The starting design was a nanobody (VHH) modelled against a lumazine-binding protein from Pseudomonadota, with all three CDR loops touching the target.

Target sequence: MAQAENAPSNPQVTSNKTVSKSTYVEDYQAITEVLNKYIEGCKQAKSSIMKSAFNEHATMYSVGADGKLAGGAIPILFEGIDKDFRPSPDAQAAITRIEIVGNAASARIDANAMSGIAFTDFFHLLKVEGKWTVVSKIFQTHPAP

Starting nanobody: QVQLQESGGGLVQPGGSLRLSCAASGFTSSFRMMYWVRQAPEKGLEWVSTILLFNGFTYYKESVKGRFTVSRDNAKNTLYLQMNSLKPEDAAQYYCATFSRDDKGERDDYRGQGTQVTVSS

Backbone model:
């Protein structure tokens, strides 16, 4: 604890209790930017566009049609985007929810016609060293619309 | 190198069933989509079904939905097309197919030699 000062109740900078200014709008905008890199990488079928959105330890999982867990470390997404997706300029994608609590966030993306696939993604993000980054993606593939 | 080999075609009566197989090898990515496509005489290739290998989800052309089922044997790296309630319009050369993109993003399409399905009384 910094030495307590006898000054009137003003210094926002003097103690362990320094409260940051509200960052919700700034955080929301930063998270939106991160998620838009993912969306654009999917649309262009180019992982280089999306890589900076993900933490190096990030993972991706879903439940397969057999009911078993499928997925693993995030590089499987990057390889799939580069090798298995096709560019989809007419794909529709939207960030349909963002929820932020401190340095943690969750988000939802809904996509149609993305390389012929419809899916919903749930993301968990952390603000790591001042930068928002995806640490987890789970998703559900939908029947064709 | 991707290699695809179809088998299991034959002659059936209307209403009959066949199970086609596709021995598939040379895959290096987990998001690969595999397709069944078919070609009748004097017609172009027609999409029949898709399976996303990552999670096993499948998609079907409307005219075969409920009659055809795609599945995969993970241990044998083999795709199947179970065809029930076959109709004369299902008669065609059937292919399993896939594509991938190289490091420059150029699309390469692959398919096997095909297997013939004939539906007649």
């Amino acid at each position: 604890m910094a030495q307590a000062e006898n000054a009137p109740s003003n210094p926002q900078v003097t103690s362990n209790k320094t409260v940051s200014k509200s960052t919700y709008v700034e955080d929301y905008q930063a998270i939106t930017e991160v998620l838009n890199k993912y969306i654009e990488g999917c649309k262009q079928a180019k992982s280089s566009i999306m890589k900076s959105a993900f933490n190096e330890h990030a993972t991706m999982y879903s439940v397969g049609a057999d009911g078993k867990l499928a997925g693993g470390a995030i590089p499987i997404l990057f390889e799939g985007i580069d090798k298995d997706f096709r560019p989809s300029p007419d794909a529709q994608a939207a960030i349909t929810r963002i929820e932020i609590v401190g340095n943690a966030a969750s988000a939802r993306i809904d996509a149609n016609a993305m390389s012929g696939i419809a899916f919903t993604d749930f993301f968990h993000l952390l603000k790591v060293e001042g930068k928002w980054t995806v640490v987890s993606k789970i998703f559900q593939t939908h029947p064709a619309p | 190198q991707v290699q695809l080999q179809e088998s299991g075609g034959g002659l059936v009566q209307p209403g009959g069933s066949l199970r086609l197989s596709c021995a598939a090898s040379g895959f290096t990515s987990s998001f690969r989509m595999m397709y069944w496509v078919r070609q009748a005489p004097e017609k172009g290739l027609e999409w029949v079904s898709t399976i996303l290998l990552f999670n096993g989800f499948t998609y079907y052309k409307e005219s075969v939905k409920g009659r055809f089922t795609v599945s995969r044997d993970n241990a044998k790296n083999t795709l199947y097309l179970q065809m029930n309630s076959l109709k004369p319009e299902d008669a065609a050369q059937y292919y399993c197919a896939t594509f991938s993109r190289d490091d420059k993003g150029e699309r390469d399409d692959y398919r096997g030699q095909g297997t013939q399905v004939t539906v007649s009384s």

Residues are numbered sequentially along each chain, not by an antibody scheme. In CDR1, F31 lay against target M60, L77, G80, D84 and F85, while S29 and the backbone of R32 hydrogen-bonded to target D84. In CDR2, F54 covered target M60, A70, G71 and F139, and N55, F57 and Y59 together reached target A65 and T141 to A144. In CDR3, F99, R101 and D103 gathered around target D82 to R86.

All structures were predicted, and effects on binding were judged from a computer model of the interface, not measured. Each mutant was made from and compared with the reference, the best design up to that point.

## Mutant 1

N55→L with F99→W ranked far worse than the starting design. N55 had hydrogen-bonded to target A65 and T141, and F99 had rested on target D84, F85 and R86. The mutant could not be placed reliably. Leucine's lack of a polar group or tryptophan's bulk may have been responsible.

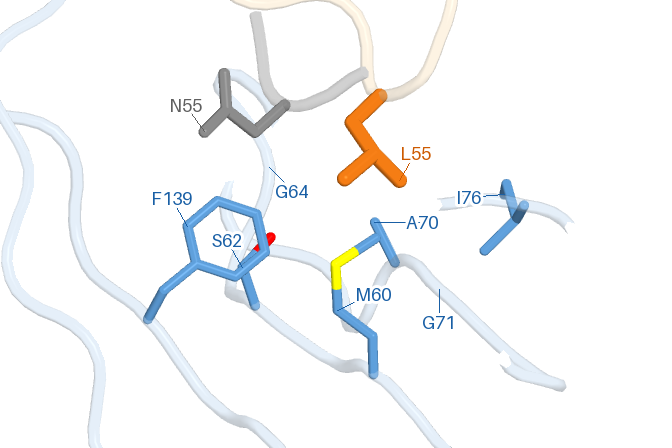
N55→L near target S62, G64 and F139, with the old side chain gray, the new one orange and target residues blue. The close-ups each come from a single predicted structure, whose polar contacts are dashed; the text follows the consensus of the predictions, so the two can differ.

## Mutant 2

Together, F57→T, S100→T and R101→A improved predicted binding, and this mutant became the reference. T57 traded packing on target A65 and T141 for a hydrogen bond to T141. Where S100 had only grazed target K83, T100 hydrogen-bonded to target D84.

A101 kept the backbone bond to target K83 but gave up arginine's bonds to the target backbone at A45, D82 and F85. The binder's R107 now bonded to those same residues, suggesting that one arginine could stand in for the other. No replacement can be credited alone.

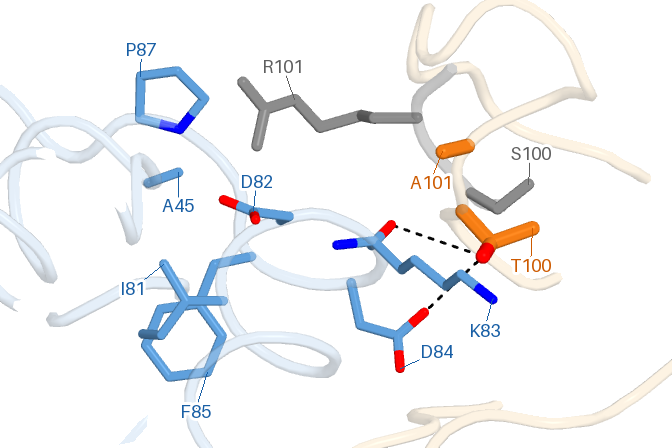
R101→A and S100→T beside target A45 and I81 to F85.

## Mutant 3

F31→I and R32→N were predicted to impair binding severely. In the reference, F31 touched target M60 and G80, and R32 held target D84 through a backbone hydrogen bond and a salt bridge. No dependable pose emerged, but branched isoleucine may fit poorly where a flat ring lay.

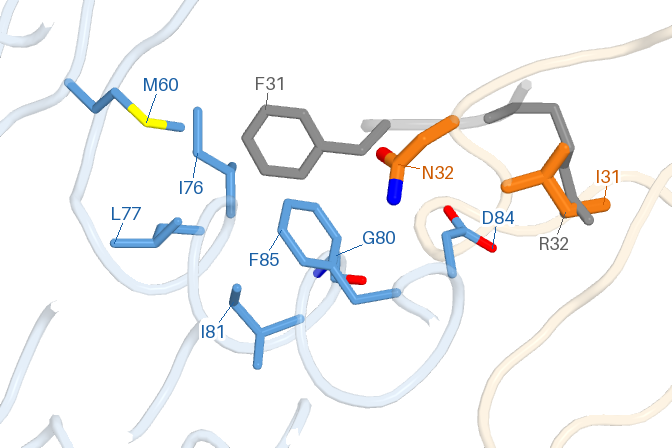
F31→I and R32→N, laid onto the reference pose, near target M60, G80 and D84.

## Mutant 4

The predicted effect of F31→Y with N55→S was strongly negative, and the mutant's placement was uncertain. Tyrosine would bring a hydroxyl to the largely nonpolar patch at target M60 and G80. Serine might be too short to reproduce N55's hydrogen bond to target T141.

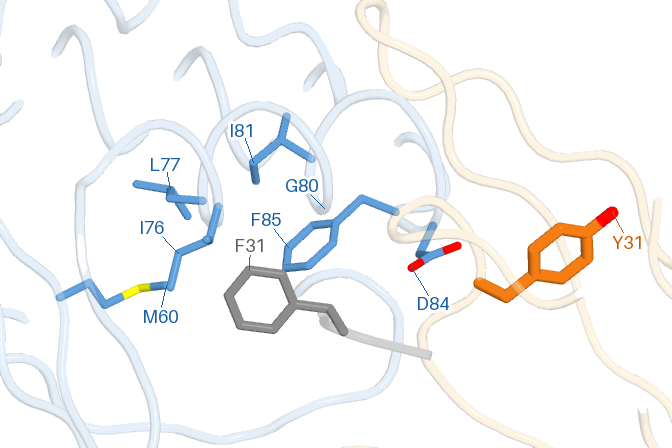
F31→Y, overlaid on the reference pose, among target M60, L77, G80 and F85.

## Mutant 5

With T28→K and M33→L, predicted binding was essentially unchanged, and neither replacement was kept. T28 had only brushed target E79 and K83, and lysine found no lasting partner. Leucine lay against target I117 as methionine had, so either hydrophobic side chain seemed adequate. Elsewhere, F54 gained packing on target M60, A70 and G71, while L52 lost contact with target T141.

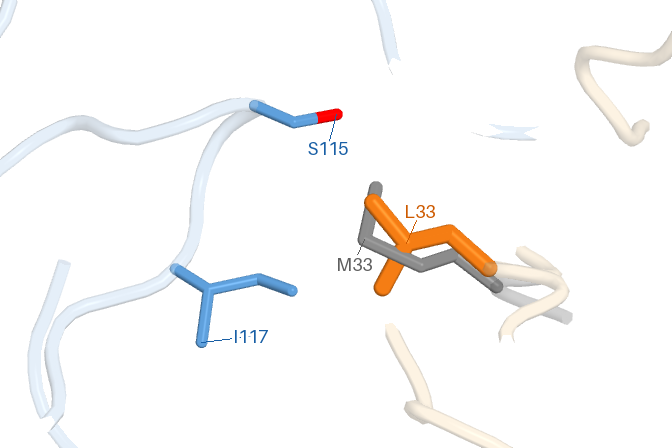
M33→L beside target S115 and I117.

## Mutant 6

Pairing F54→I with N55→W greatly reduced predicted binding. F54 had leaned on target F139, while N55 sat against target G64 and bonded to T141. The new contacts could not be established, though losing an aromatic pairing or crowding the target strand with tryptophan could each be costly.

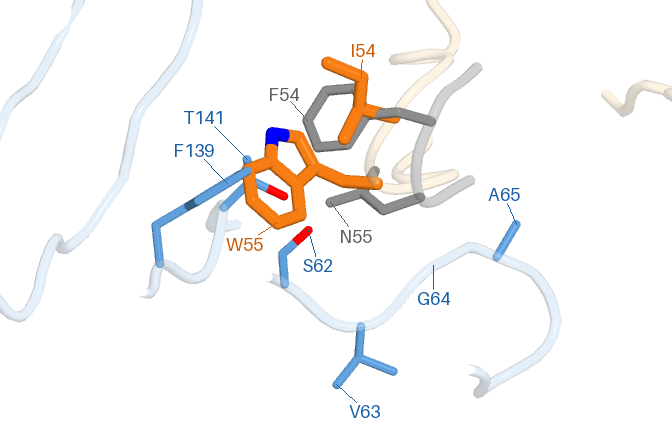
F54→I and N55→W, set onto the reference pose, near target G64, F139 and T141.

## Mutant 7

The mutant carrying F99→Q and T100→V ranked much worse. Glutamine hydrogen-bonded to target R86 and the backbone of K83 and F85, but lost the ring's packing on F85. Valine, shaped like threonine without its hydroxyl, lost the bond to target D84, and neighbouring A101 let go of target K83. The new hydrogen bonds apparently did not make up for this loosening of CDR3.

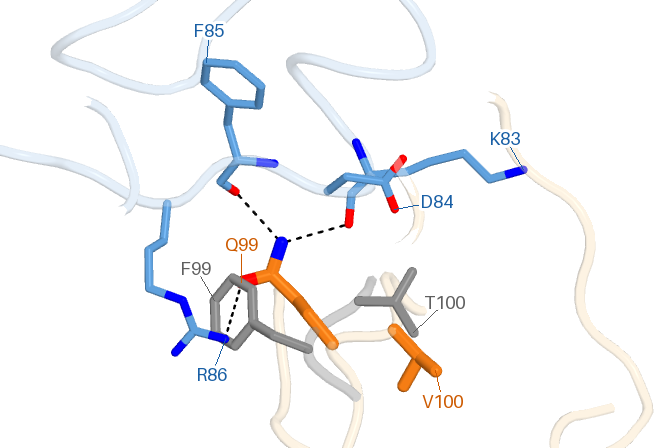
F99→Q and T100→V against target K83 to R86.

## Mutant 8

F99→T plus R107→P was expected to hurt binding badly. F99 had covered target F85 and R86, and R107 had bonded to the target backbone at A45, I81, D82 and F85. Although no trustworthy pose was found, proline cannot donate such bonds, and threonine offers much less packing surface than phenylalanine.

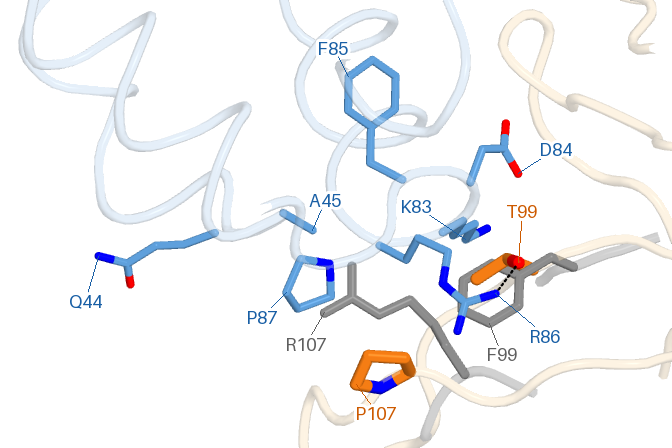
R107→P and F99→T near target A45, F85 and R86.

## Mutant 9

Predicted binding fell sharply with S30→V and F54→L, and the docking became uncertain. S30 had made only glancing contact with target I76 and D84, whereas F54 met target F139. Both isoleucine and leucine at position 54 had now appeared in poor mutants, hinting that a ring mattered, although neither was tested alone.

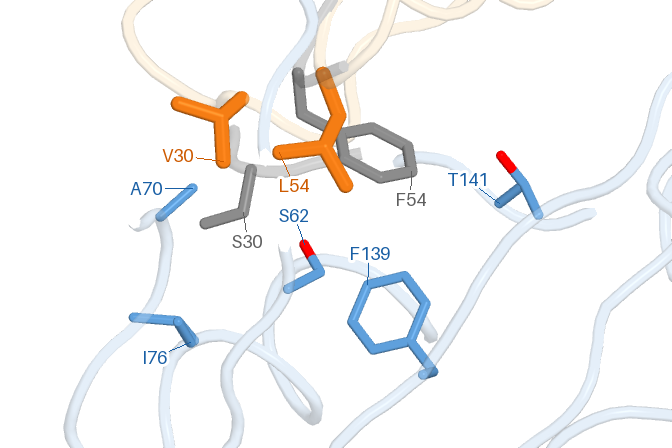
F54→L and S30→V near target A70, I76 and F139.

## Mutant 10

The combination of S30→W, T57→N and R107→D ranked worse. Tryptophan spread over target M60, A70, G71, I76 and F139, and N57 preserved the bond to target T141. However, D107 lost arginine's bonds to the target backbone and only skimmed R86, while T100 lost its bond to target D84. Backbone carbonyls need donors, which aspartate lacks, so these losses plausibly outweighed the added packing.

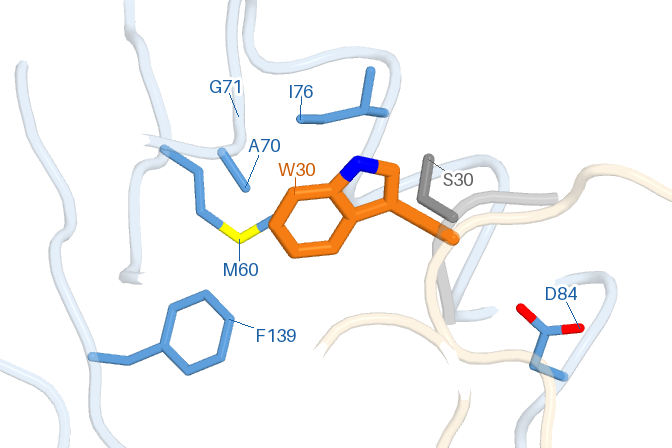
S30→W among target M60, A70, G71, I76 and F139.

## Mutant 11

S29→K, T57→S and T100→E had a large negative predicted effect. S29 and T100 had both hydrogen-bonded to target D84, and T57 to target T141. Without a reliable pose, charge repulsion is only a guess: lysine would lie near target K83, and glutamate near D84.

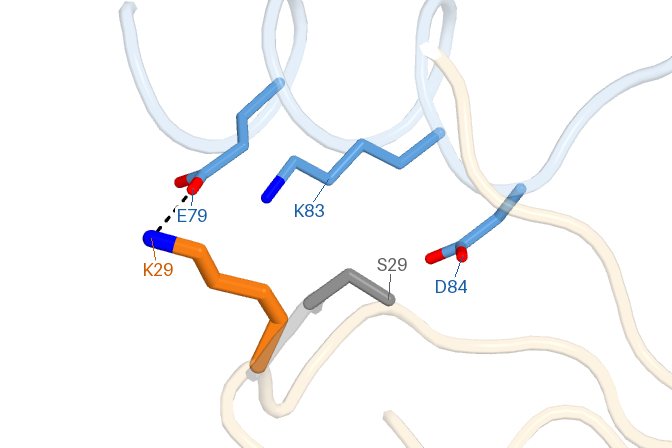
S29→K beside target E79, K83 and D84.

## Mutant 12

Introducing F31→N and R107→L was predicted to weaken binding greatly, and no convincing complex resulted. Each replacement reversed the local chemistry. A polar amide took the place of the ring on target M60 and G80, and a hydrocarbon replaced the donor to the target backbone at A45, I81, D82 and F85. Either might explain the drop.

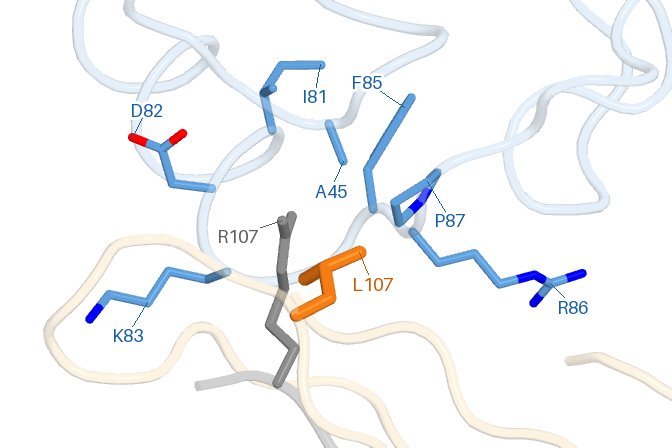
R107→L near target A45, I81, D82 and F85.

## Mutant 13

With S29→N, R32→P and D109→Q, the design ranked far below the reference and had no well-defined pose. S29 and R32 had engaged target D84, and D109 had formed a salt bridge with target R86. Proline has no backbone NH to donate and glutamine has no charge, so both attachments may have suffered.

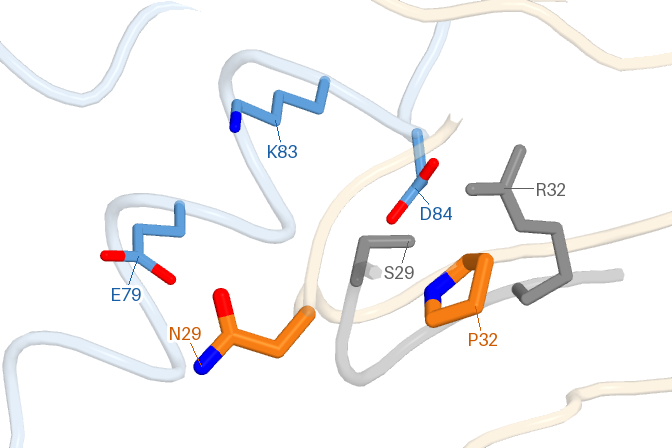
S29→N and R32→P near target E79, K83 and D84.

## Mutant 14

L52→S and Y59→D were expected to impair binding substantially. L52 had contacted target I117 and T141, while Y59 lay on target P143 and A144 and bonded to the H142 backbone. The mutant's position was unresolved, but small polar side chains would probably cover this surface poorly.

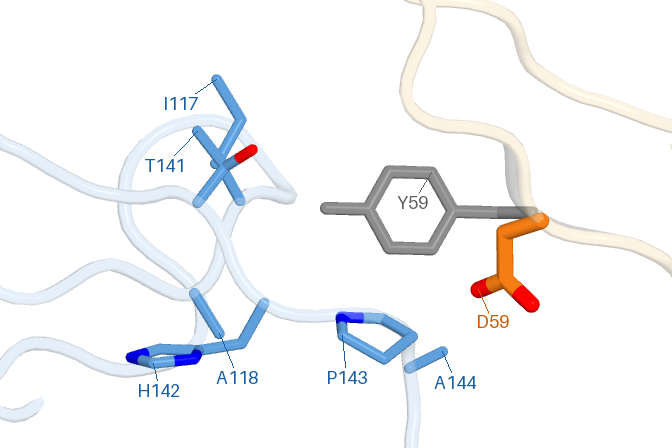
Y59→D, superimposed on the reference pose, near target I117 and T141 to A144.

## Mutant 15

At the same positions, L52→N and Y59→M also ranked far worse, again without a credible pose. Methionine is hydrophobic but lacks the ring and hydroxyl that tyrosine offered near target H142 and P143. Alternatively, the shared problem in both mutants may have been a polar residue 52 beside target I117.

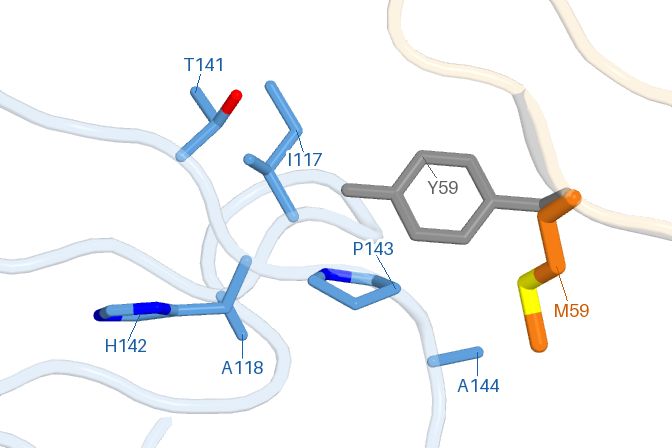
Y59→M, laid onto the reference pose, near target I117, H142 and P143.

## Mutant 16

Predicted binding was much reduced by S29→D with T100→W. Both replacements removed hydroxyls from residues that had bonded to target D84. No firm placement was obtained, but aspartate could repel that carboxylate, and tryptophan might not fit in threonine's space.

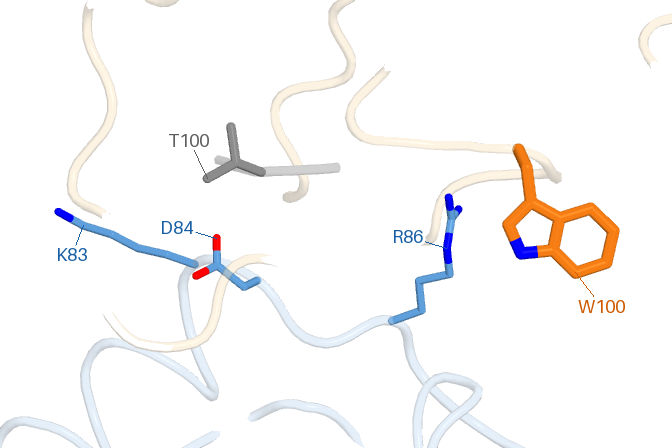
T100→W, overlaid on the reference pose, beside target K83, D84 and R86.

## Mutant 17

R32→A and N55→D were predicted to improve binding, and both passed into the new reference. Alanine lost the salt bridge to target D84 but retained the backbone hydrogen bond, so arginine's charge appeared dispensable here. D55 kept the bond to target T141 and exchanged packing on G64 for a backbone-to-backbone bond with target A65. Aspartate, close to asparagine in shape, may have seated CDR2 better, though the two replacements were not separated.

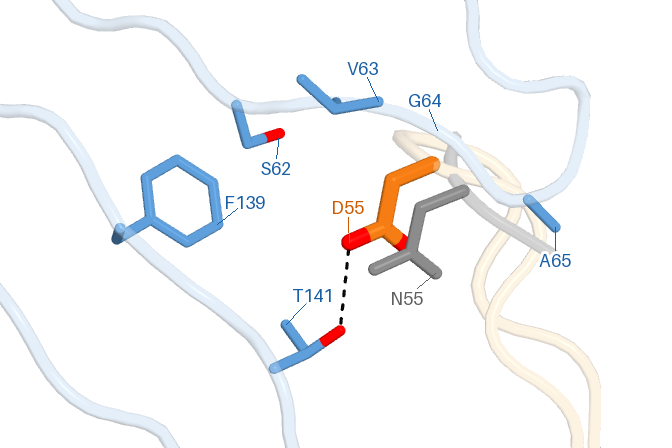
N55→D beside target G64, A65 and T141.

## Mutant 18

The predicted effect of L52→F with T57→Y was positive, making this mutant the reference. L52 had by then touched only target I117, whereas phenylalanine reached T141 as well. Tyrosine gave up threonine's contacts with target T141 to lie on G64 and A65, whose minimal side chains leave room for a ring. A32 gained packing on target D84, while Y59 lost its bond to target H142 and its contact with A144. Broader aromatic coverage probably outweighed the lost hydrogen bonds.

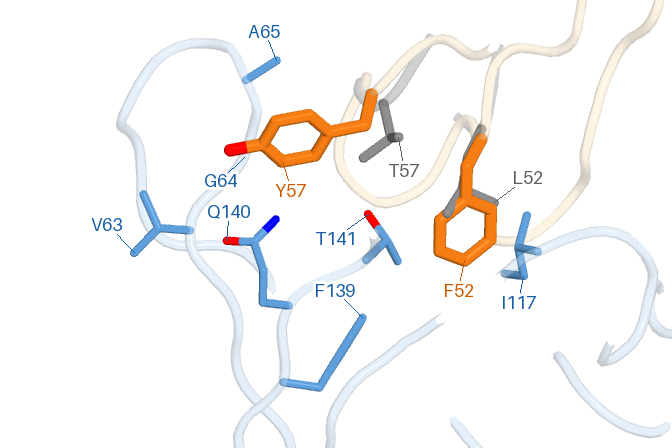
T57→Y and L52→F near target G64, A65, I117 and T141.

## The resulting design

Mutant 18 was the best overall. It carried R32→A, L52→F, N55→D, F57→Y (by way of threonine), S100→T and R101→A. It ranked far better than the start, and its interface was predicted with moderate confidence.

Final nanobody: QVQLQESGGGLVQPGGSLRLSCAASGFTSSFAMMYWVRQAPEKGLEWVSTIFLFDGYTYYKESVKGRFTVSRDNAKNTLYLQMNSLKPEDAAQYYCATFTADDKGERDDYRGQGTQVTVSS

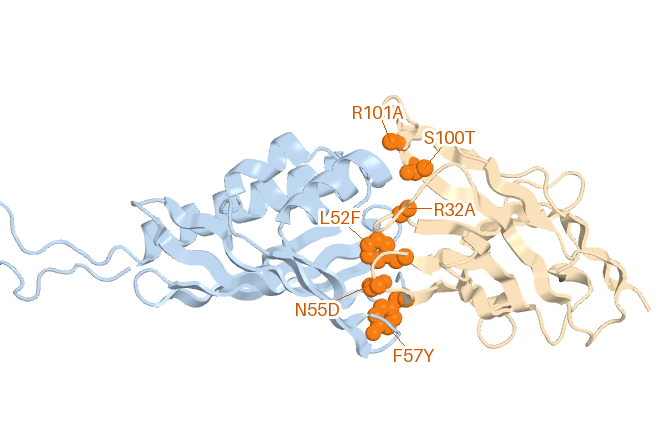
The final complex, with the target pale blue, the binder pale orange and side chains that differ from the start as orange spheres.

The predictions favor a binder that covers this target's nonpolar surfaces with rings: F31 on target M60, L77 and F85, F54 on target M60 and F139, and F99 on target F85 and R86. F52 and Y59 extend that cover around target I117, where methionine or leucine served at position 33. Position 57 is more adaptable, since both threonine and tyrosine appeared in improved mutants.

They also favor precise polar contacts with the target segment from I81 to R86. T100 and the A32 backbone bond to target D84, the A101 backbone pairs with target K83, R107 donates to the target backbone, and D109 meets target R86. Alanine suffices at positions 32 and 101, where the main chain makes the bond. In CDR2, aspartate is favored at position 55, next to target A65 and T141.

Because replacements were always tested in groups, the warnings are inferences. The predictions argue against removing the rings at 31, 54, 59 or 99, adding a hydroxyl at 31, making 52 polar, placing bulky residues at 55 or 100, putting proline at 32 or acids beside target D84, and replacing R107. Extra contacts did not rescue the mutants that weakened CDR3's modelled hold on the target.